Student: Which surface does this nanobody cover on its target, a HicA-family addiction module toxin from the Parcubacteria group?

The target sequence is: MIKLPQISGKEMGRALERLDFTLKSRKGSHMKYVNNGKIIIVPDHKILKKGTLHSILRQLNLNIDRFRDLL

The starting nanobody is: QVQLVESGGGLVQAGGSLRLSCAASGFTFSDYVMYWYRQAPGKEREWVAAITWSGRGKRYADSVKGRFTISRDNAKNTVYLQMNSLKPEDTAVYYCNVLIYYDSGGQGDYWGQGTQVTVSA

Predicted structure:
Amino acid sequence: MIKLPQISGKEMGRALERLDFTLKSRKGSHMKYVNNGKIIIVPDHKILKKGTLHSILRQLNLNIDRFRDLL
Amino acid sequence: QVQLVESGGGLVQAGGSLRLSCAASGFTFSDYVMYWYRQAPGKEREWVAAITWSGRGKRYADSVKGRFTISRDNAKNTVYLQMNSLKPEDTAVYYCNVLIYYDSGGQGDYWGQGTQVTVSA
Repeated sequence: MIKLPQISGKEMGRALERLDFTLKSRKGSHMKYVNNGKIIIVPDHKILKKGTLHSILRQLNLNIDRFRDLL
Repeated sequence: QVQLVESGGGLVQAGGSLRLSCAASGFTFSDYVMYWYRQAPGKEREWVAAITWSGRGKRYADSVKGRFTISRDNAKNTVYLQMNSLKPEDTAVYYCNVLIYYDSGGQGDYWGQGTQVTVSA
């Protein structure tokens, strides 16, 4: 069983880049990542709130285990 | 209703090639990472390959890296596995797989019926 990670906005951004997302723009503390029309907004926080992490994963149609397997 | 249908399996000699297809329906195909798994007799099902939404991100198990290529055609709702330089240890039933996460909070793990690949020495 993989524990839910404490992950920063920057770490999430790097993970998205490994999954072929590109940082398209930044507005304040929010980073916009894009891949083939799919858009993920990542707050540049030191530690993403659990709700934010789950929301990002749901937008990707992944759970944490499947996400980790792709990195 | 989610449906995955694998095809393209068969009997092939070692060193040969096969191309597997998995036709998908019942969900918005391009929104999902697609997976191939395989299961040899008496063994646990093992992950083989994965392909991200656009098809640019591809991941492989070490045992198939360099020999297998995953691809997808989002216009045809189909994922492929090109298997080259086949070995007897590649003999297995190959399964297409998708994890669907519902807005209601549940998730469904869907599998096709499988297609048999047999590699003779």

Tutor: It covers a hydrophobic patch around the target's Leu19, Leu62 and Leu70, bordered by Asp20, Arg58, Asn61 and Arg66. All structures and outcomes here are computed predictions, not measurements. Numbering is sequential along each chain, with no antibody scheme. Each candidate modifies the incumbent, the best design so far, and is compared with it.

Student: What does Tyr35Lys/Gly57Pro do?

Tutor: It is predicted to bind more weakly. Originally, Tyr35 in CDR1 rests against target Arg66, and the backbone of Gly57 in CDR2 hydrogen-bonds to target Asp20. The candidate has no reliable pose, but lysine may repel the arginine, and proline lacks a backbone NH to donate.

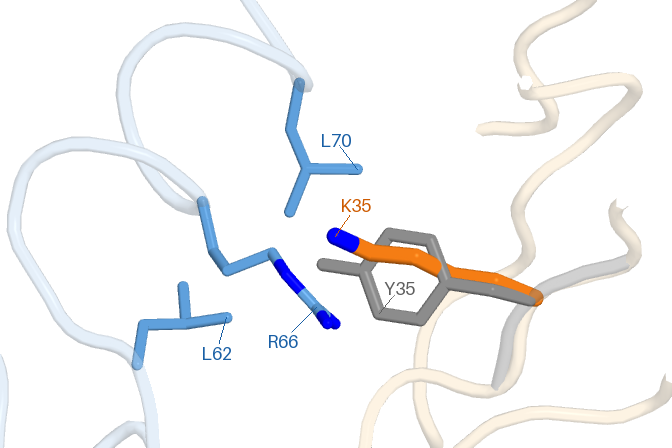
Tyr35Lys is overlaid on the earlier pose near target Leu62, Arg66 and Leu70, with the old side chain gray, the new orange and target residues blue. Only one of the repeated predictions is pictured each time, with dashes for its possible hydrogen bonds; the description keeps to bonds found in a majority of the models.

Student: And Leu99Lys/Tyr101Arg, in CDR3?

Tutor: That is computed to be unfavorable. Leu99 normally meets target Asn63 and Arg66, and Tyr101 meets target Arg58. The new contacts are uncertain, though positive charges beside these arginines plausibly cause repulsion.

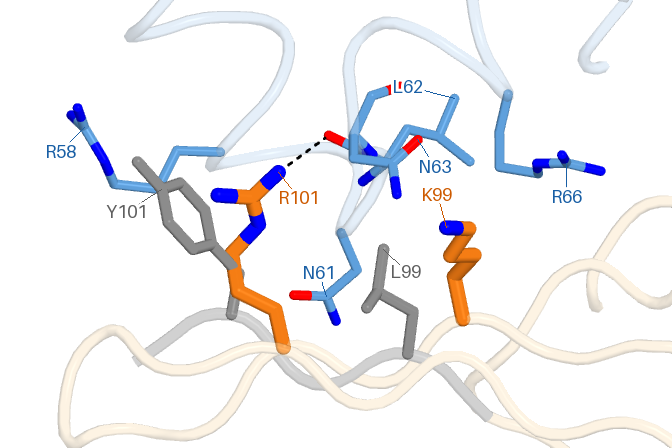
Leu99Lys/Tyr101Arg appears with target Arg58, Asn63 and Arg66.

Student: How about Ser54Gly/Tyr101Phe?

Tutor: Predicted binding is about unchanged, so the incumbent stays. Binder position 54 only grazes the target either way. Phe101 keeps target Arg58 and adds Asn61 and Leu62. Binder Arg56 gains a salt bridge to target Asp20, while binder Asp103 loses its backbone bond to Arg58, so the changes may cancel.

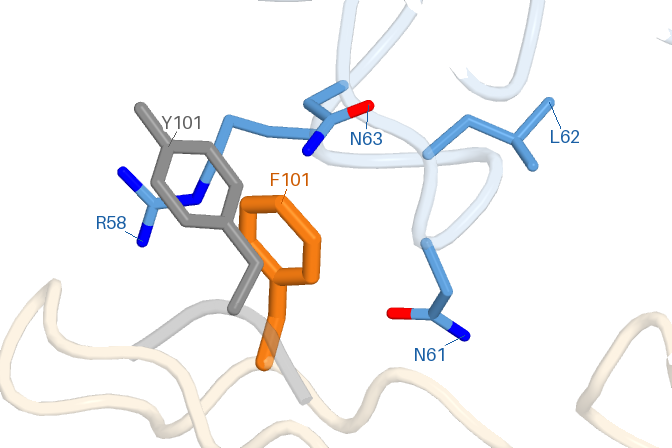
Tyr101Phe appears with target Arg58, Asn61 and Leu62.

Student: What about Gly57Ser/Ser104Arg?

Tutor: It is predicted to bind more tightly and becomes the incumbent. Ser57 keeps the backbone bond to target Asp20, adding hydrogen bonds to that residue and to target Arg18's backbone. In CDR3, Ser104 skims target Arg58, whereas Arg104 finds no lasting partner. The new hydroxyl is a plausible contributor, but neither substitution is tested alone.

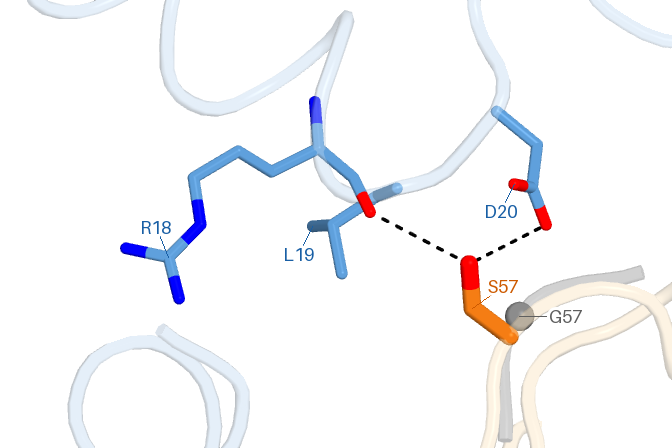
Gly57Ser is shown with target Arg18, Leu19 and Asp20.

Student: How does Tyr32Arg/Tyr35Arg fare?

Tutor: It comes out far behind in the prediction. These CDR1 tyrosines lie against target Asn61 and Arg66, respectively, and no dependable pose emerges with the arginines. Losing both rings while adding charge near Arg66 may be responsible.

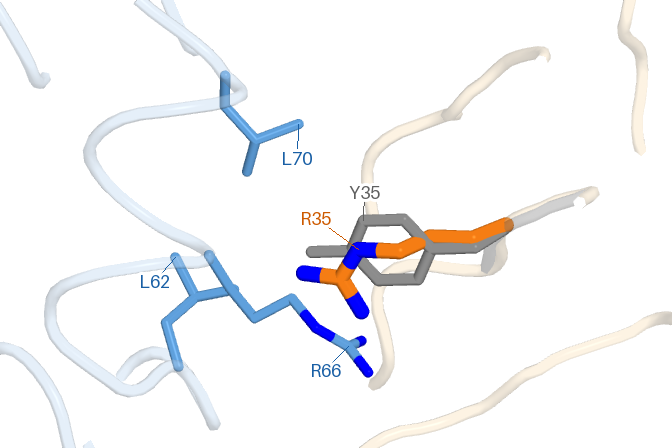
Tyr35Arg is overlaid on the earlier pose beside target Leu62, Arg66 and Leu70.

Student: And Val33Phe/Gln107Glu?

Tutor: This is a better predicted binder, and both substitutions carry forward. In CDR1, Val33 touches target Leu62 and Leu70; Phe33 also reaches Leu19, probably filling the hydrophobic patch more fully. Glu107 in CDR3 brushes target Arg58, where glutamine has no stable contact. The pair prevails although binder Trp53 loses Leu19 and binder Ser57 loses its backbone bond to target Asp20.

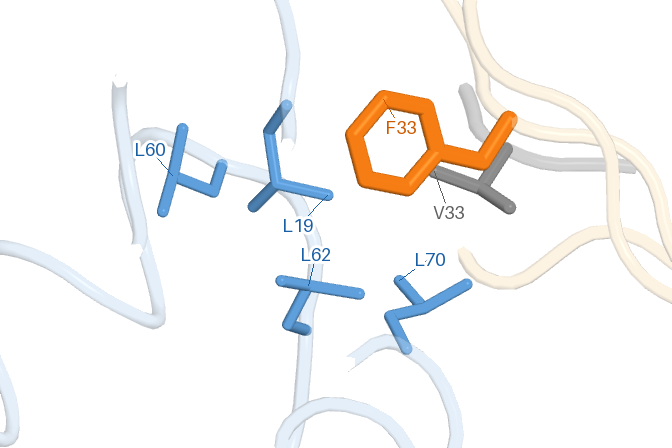
Val33Phe is shown with target Leu19, Leu60, Leu62 and Leu70.

Student: What follows from Ser54Thr/Tyr101Trp?

Tutor: It is predicted to impair binding greatly. Ser54 skims target Asp20, while Thr54 settles against target Asn36. The incumbent's Tyr101 lies against target Arg58, Asn61 and Leu62; Trp101 trades the Leu62 packing for a hydrogen bond to its backbone. Binder Tyr37 gains a bond to target Arg66. These contacts don't explain so large a loss.

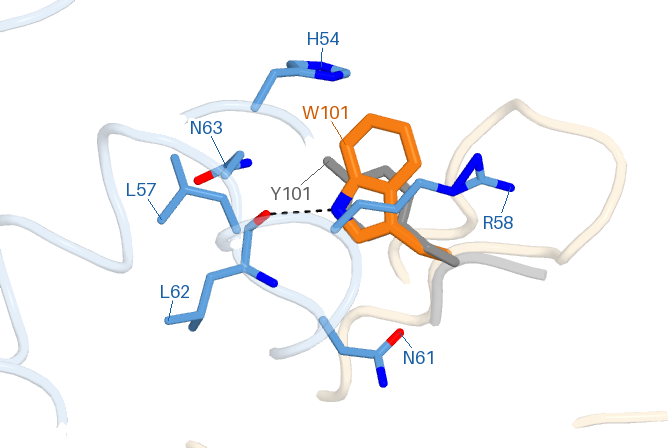
Tyr101Trp appears with target Arg58, Asn61 and Leu62.

Student: And Tyr32His/Tyr101Trp?

Tutor: It is a much poorer predicted binder. Both tyrosines contact target Asn61, and their replacements cannot be placed reliably. Changing both ring shapes may spoil the fit there.

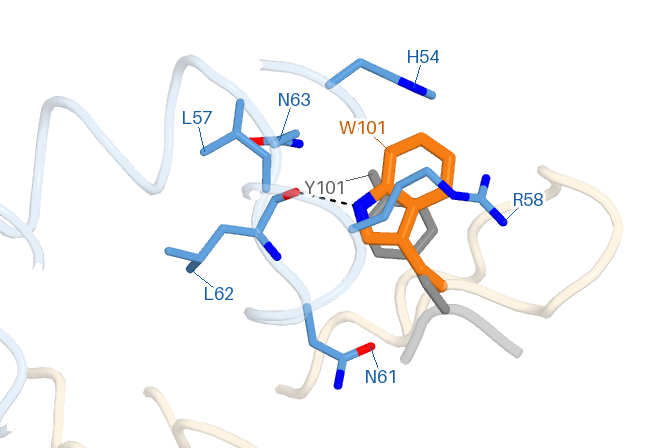
Tyr101Trp is drawn beside target Arg58, Asn61 and Asn63.

Student: What does Tyr32Phe/Ile100Leu do?

Tutor: It is predicted to bind far more weakly. Phe32 still rests on target Asn61, which binder residue 100 only grazes before and after. The lost hydroxyl or altered branching might affect loop shape, but the contacts offer no explanation.

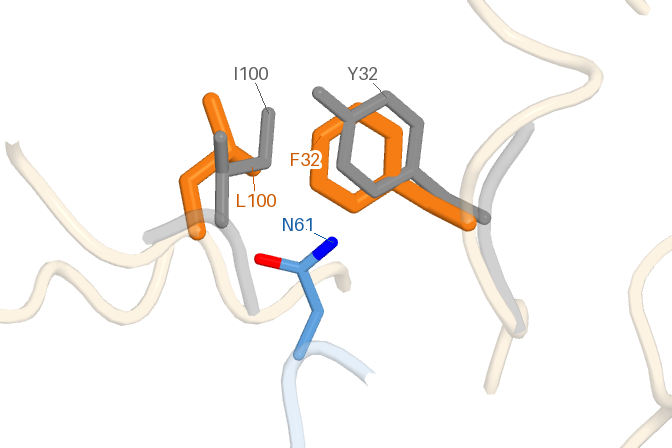
Tyr32Phe/Ile100Leu is shown with target Asn61.

Student: How about Tyr35Arg/Tyr102Asp?

Tutor: That is computed to be strongly unfavorable. In the incumbent, Tyr35 meets target Arg66 and Tyr102's backbone bonds to target Arg58. With no trustworthy new pose, repulsion from Arg66 remains only a suspicion.

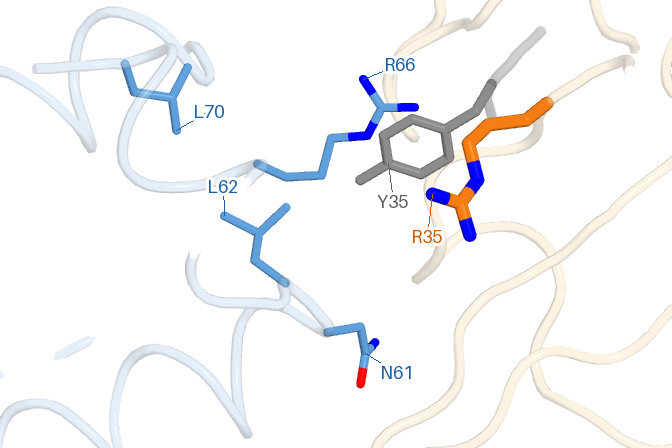
Tyr35Arg appears with target Leu62, Arg66 and Leu70.

Student: And Ile100Val/Tyr101Met?

Tutor: The prediction puts it far behind. Val100 loses a faint contact with target Asn61, and Met101 loses both its backbone bond there and its packing against target Leu62. Binder Trp47 also leaves target Asp69. New polar contacts elsewhere apparently cannot compensate, suggesting that a ring suits position 101 better than a flexible chain.

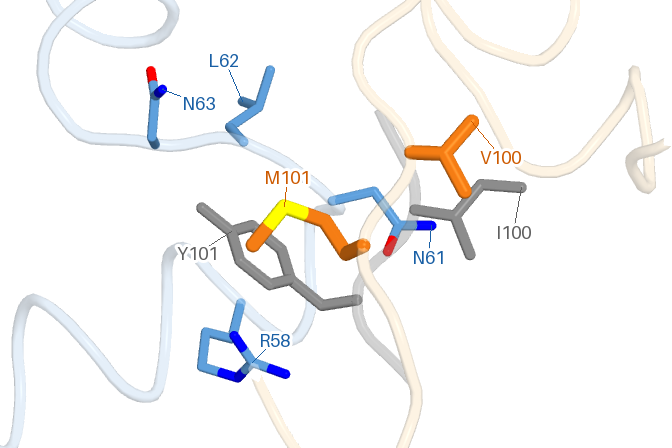
Ile100Val/Tyr101Met is drawn with target Arg58, Asn61 and Leu62.

Student: What happens with Ser57Gly/Tyr102Ser?

Tutor: It is predicted to bind more weakly. Gly57 gives up the hydrogen bonds to target Arg18 and Asp20, and binder Thr52 also loses Asp20. Ser102 merely brushes target Arg58, without the earlier backbone bond. Either loop could account for the decline.

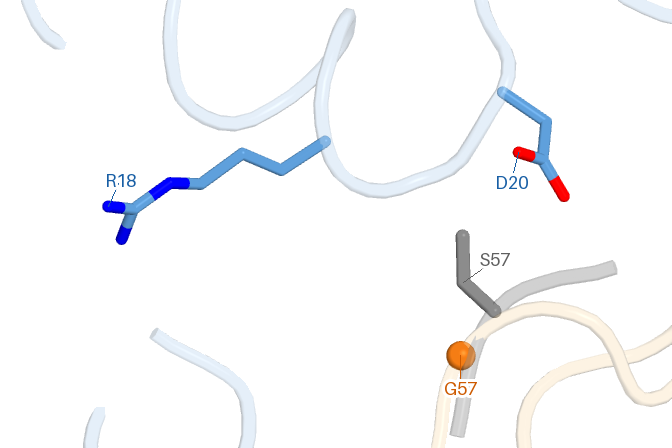
Ser57Gly appears with target Arg18 and Asp20.

Student: And Ser54His/Arg59Asp, in CDR2?

Tutor: The pair is predicted to impair binding severely. Ser54 hardly contacts the target, but Arg59 bonds to the backbones of target Arg18 and Leu70 and lies against Leu70. No convincing pose results, perhaps because aspartate is short and cannot donate those hydrogen bonds.

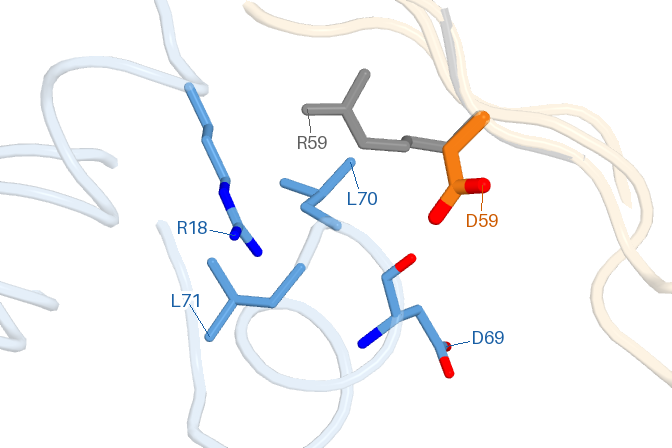
Arg59Asp is overlaid on the earlier pose near target Arg18, Asp69 and Leu70.

Student: How does Tyr32Glu/Tyr101Trp compare?

Tutor: It is a far poorer predicted binder. Both tyrosines beside target Asn61 are again replaced, and the pose is unresolved. Glutamate may be a poor stand-in for a ring, though its effect cannot be separated from tryptophan's.

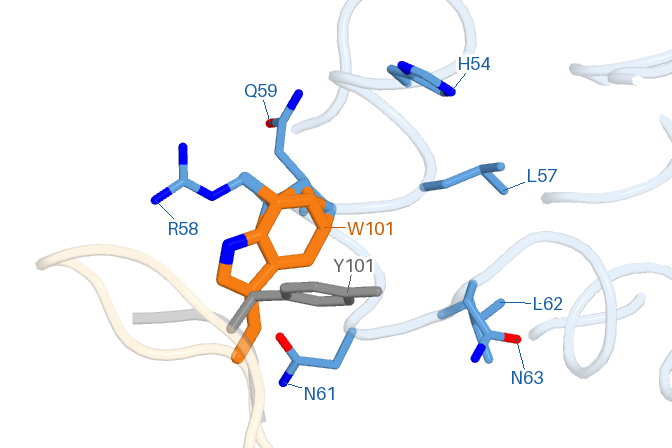
Tyr101Trp is shown with target Arg58, Gln59 and Asn61.

Student: What about Tyr35Glu/Thr52His?

Tutor: It comes out far behind in the prediction. Tyr35 normally leans on target Arg66, while Thr52 touches target Leu19 and bonds to Asp20. The replacements have no reliable placement. Glutamate could pair with Arg66 in principle, but lost packing or a crowded histidine may outweigh that.

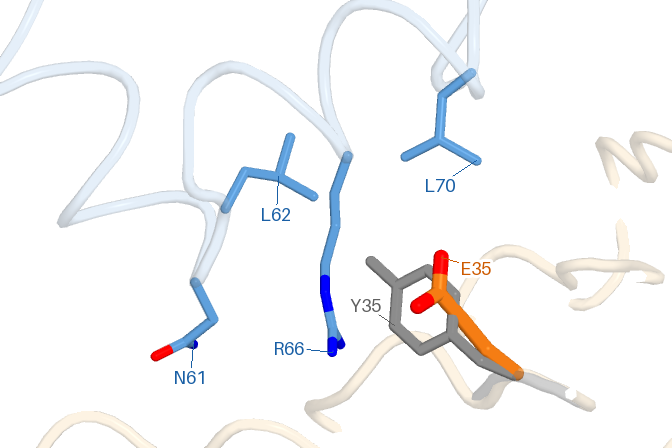
Tyr35Glu is overlaid on the earlier pose beside target Leu62, Arg66 and Leu70.

Student: And Arg59Asn/Asn97Gly?

Tutor: That is computed to be unfavorable. The shorter Asn59 still touches target Leu70, but bonds to the target backbone at Asp69 instead of Arg18 and Leu70. Gly97 in CDR3 loses its bond to target Arg66, and binder Ser57 loses target Asp20. Added contacts from binder Tyr37 and Ala50 seem insufficient.

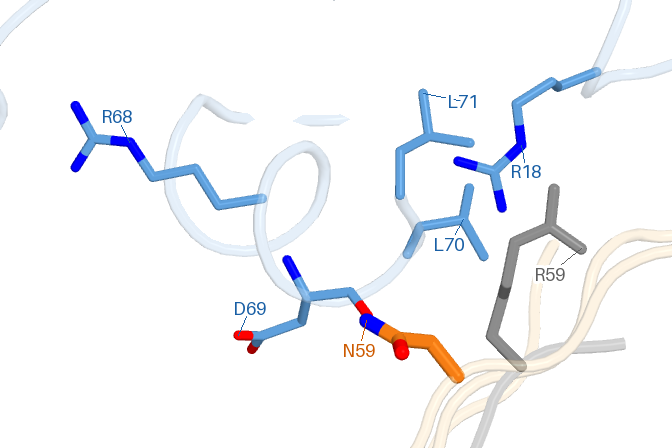
Arg59Asn appears with target Arg18, Asp69 and Leu70.

Student: What does Tyr35Trp/Ser54Thr do?

Tutor: It is predicted to improve binding and becomes the incumbent. Trp35 keeps target Arg66 and adds Leu62 and Leu70, its broader ring plausibly covering more hydrophobic surface. Thr54 exchanges a glancing contact with target Asp20 for packing against target Asn36. Either may contribute.

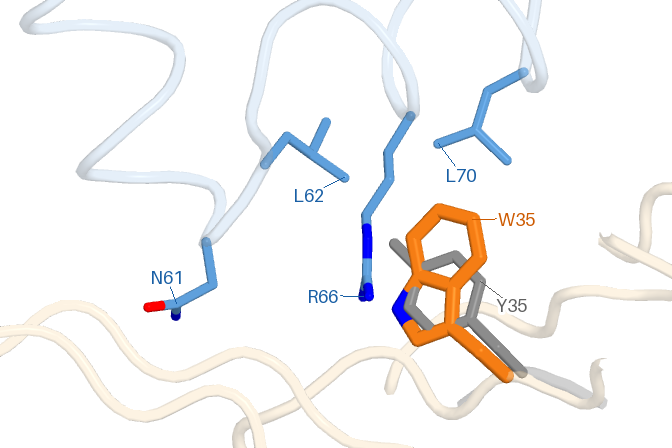
Tyr35Trp is drawn with target Leu62, Arg66 and Leu70.

Student: How does Tyr32His/Tyr101Trp fare on this incumbent?

Tutor: It comes out behind in the prediction, though by less than before. His32 keeps target Asn61 and adds a hydrogen bond to it. Trp101 again swaps packing against target Leu62 for a bond to its backbone, and binder Trp47 loses target Asp69. The lost packing may matter more than the added bonds.

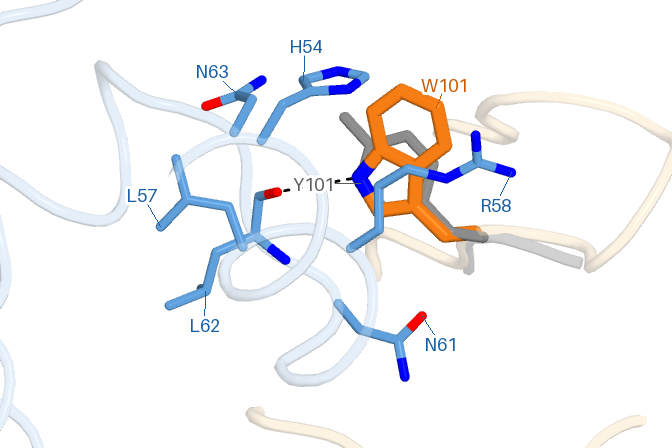
Tyr101Trp appears beside target Arg58, Asn61 and Leu62.

Student: And Asp31Asn/Tyr101Trp?

Tutor: It is predicted to bind more weakly. In CDR1, Asn31 loses a faint contact with target Lys38, along with the complementary charge. Trp101 makes the same trade at target Leu62, adding to the suspicion that tryptophan fits poorly here.

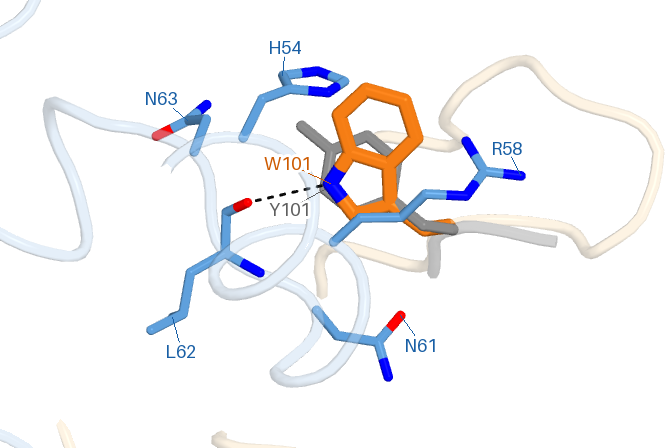
Tyr101Trp is shown with target Asn61, Leu62 and Asn63.

Student: Which design is best overall?

Tutor: The one carrying Val33Phe/Tyr35Trp/Ser54Thr/Gly57Ser/Ser104Arg/Gln107Glu, which is predicted to bind far more tightly than the start.

Its sequence is: QVQLVESGGGLVQAGGSLRLSCAASGFTFSDYFMWWYRQAPGKEREWVAAITWTGRSKRYADSVKGRFTISRDNAKNTVYLQMNSLKPEDTAVYYCNVLIYYDRGGEGDYWGQGTQVTVSA

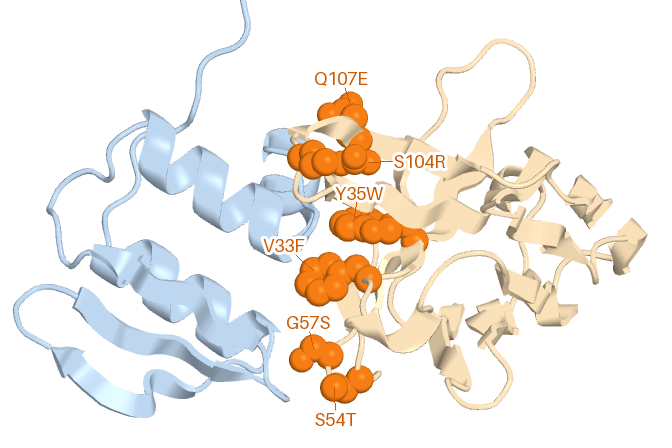
The whole final complex shows the target in pale blue and the binder in pale orange, with side chains that differ from the start as orange spheres.

Student: So what does this target want from a binder?

Tutor: The predictions favor large aromatics at binder positions 33 and 35, with phenylalanine and tryptophan covering target Leu19, Leu62 and Leu70. Around that core, they favor small hydroxyl residues at 52 and 57 for target Asp20, and a long donor, Arg59, for the target backbone. Binder Tyr37, Asn97 and Asp109 supply polar partners for target Arg66, with Leu99 alongside. Near target Asn61, they favor tyrosines at binder positions 32 and 101, although phenylalanine appears tolerated at 101.

They disfavor charge at binder position 35, positive residues at 99 and 101, tryptophan or methionine at 101, shortening Arg59, and replacing Tyr32, Ile100 or Tyr102. Because the substitutions all come in pairs, each single-position preference remains an inference.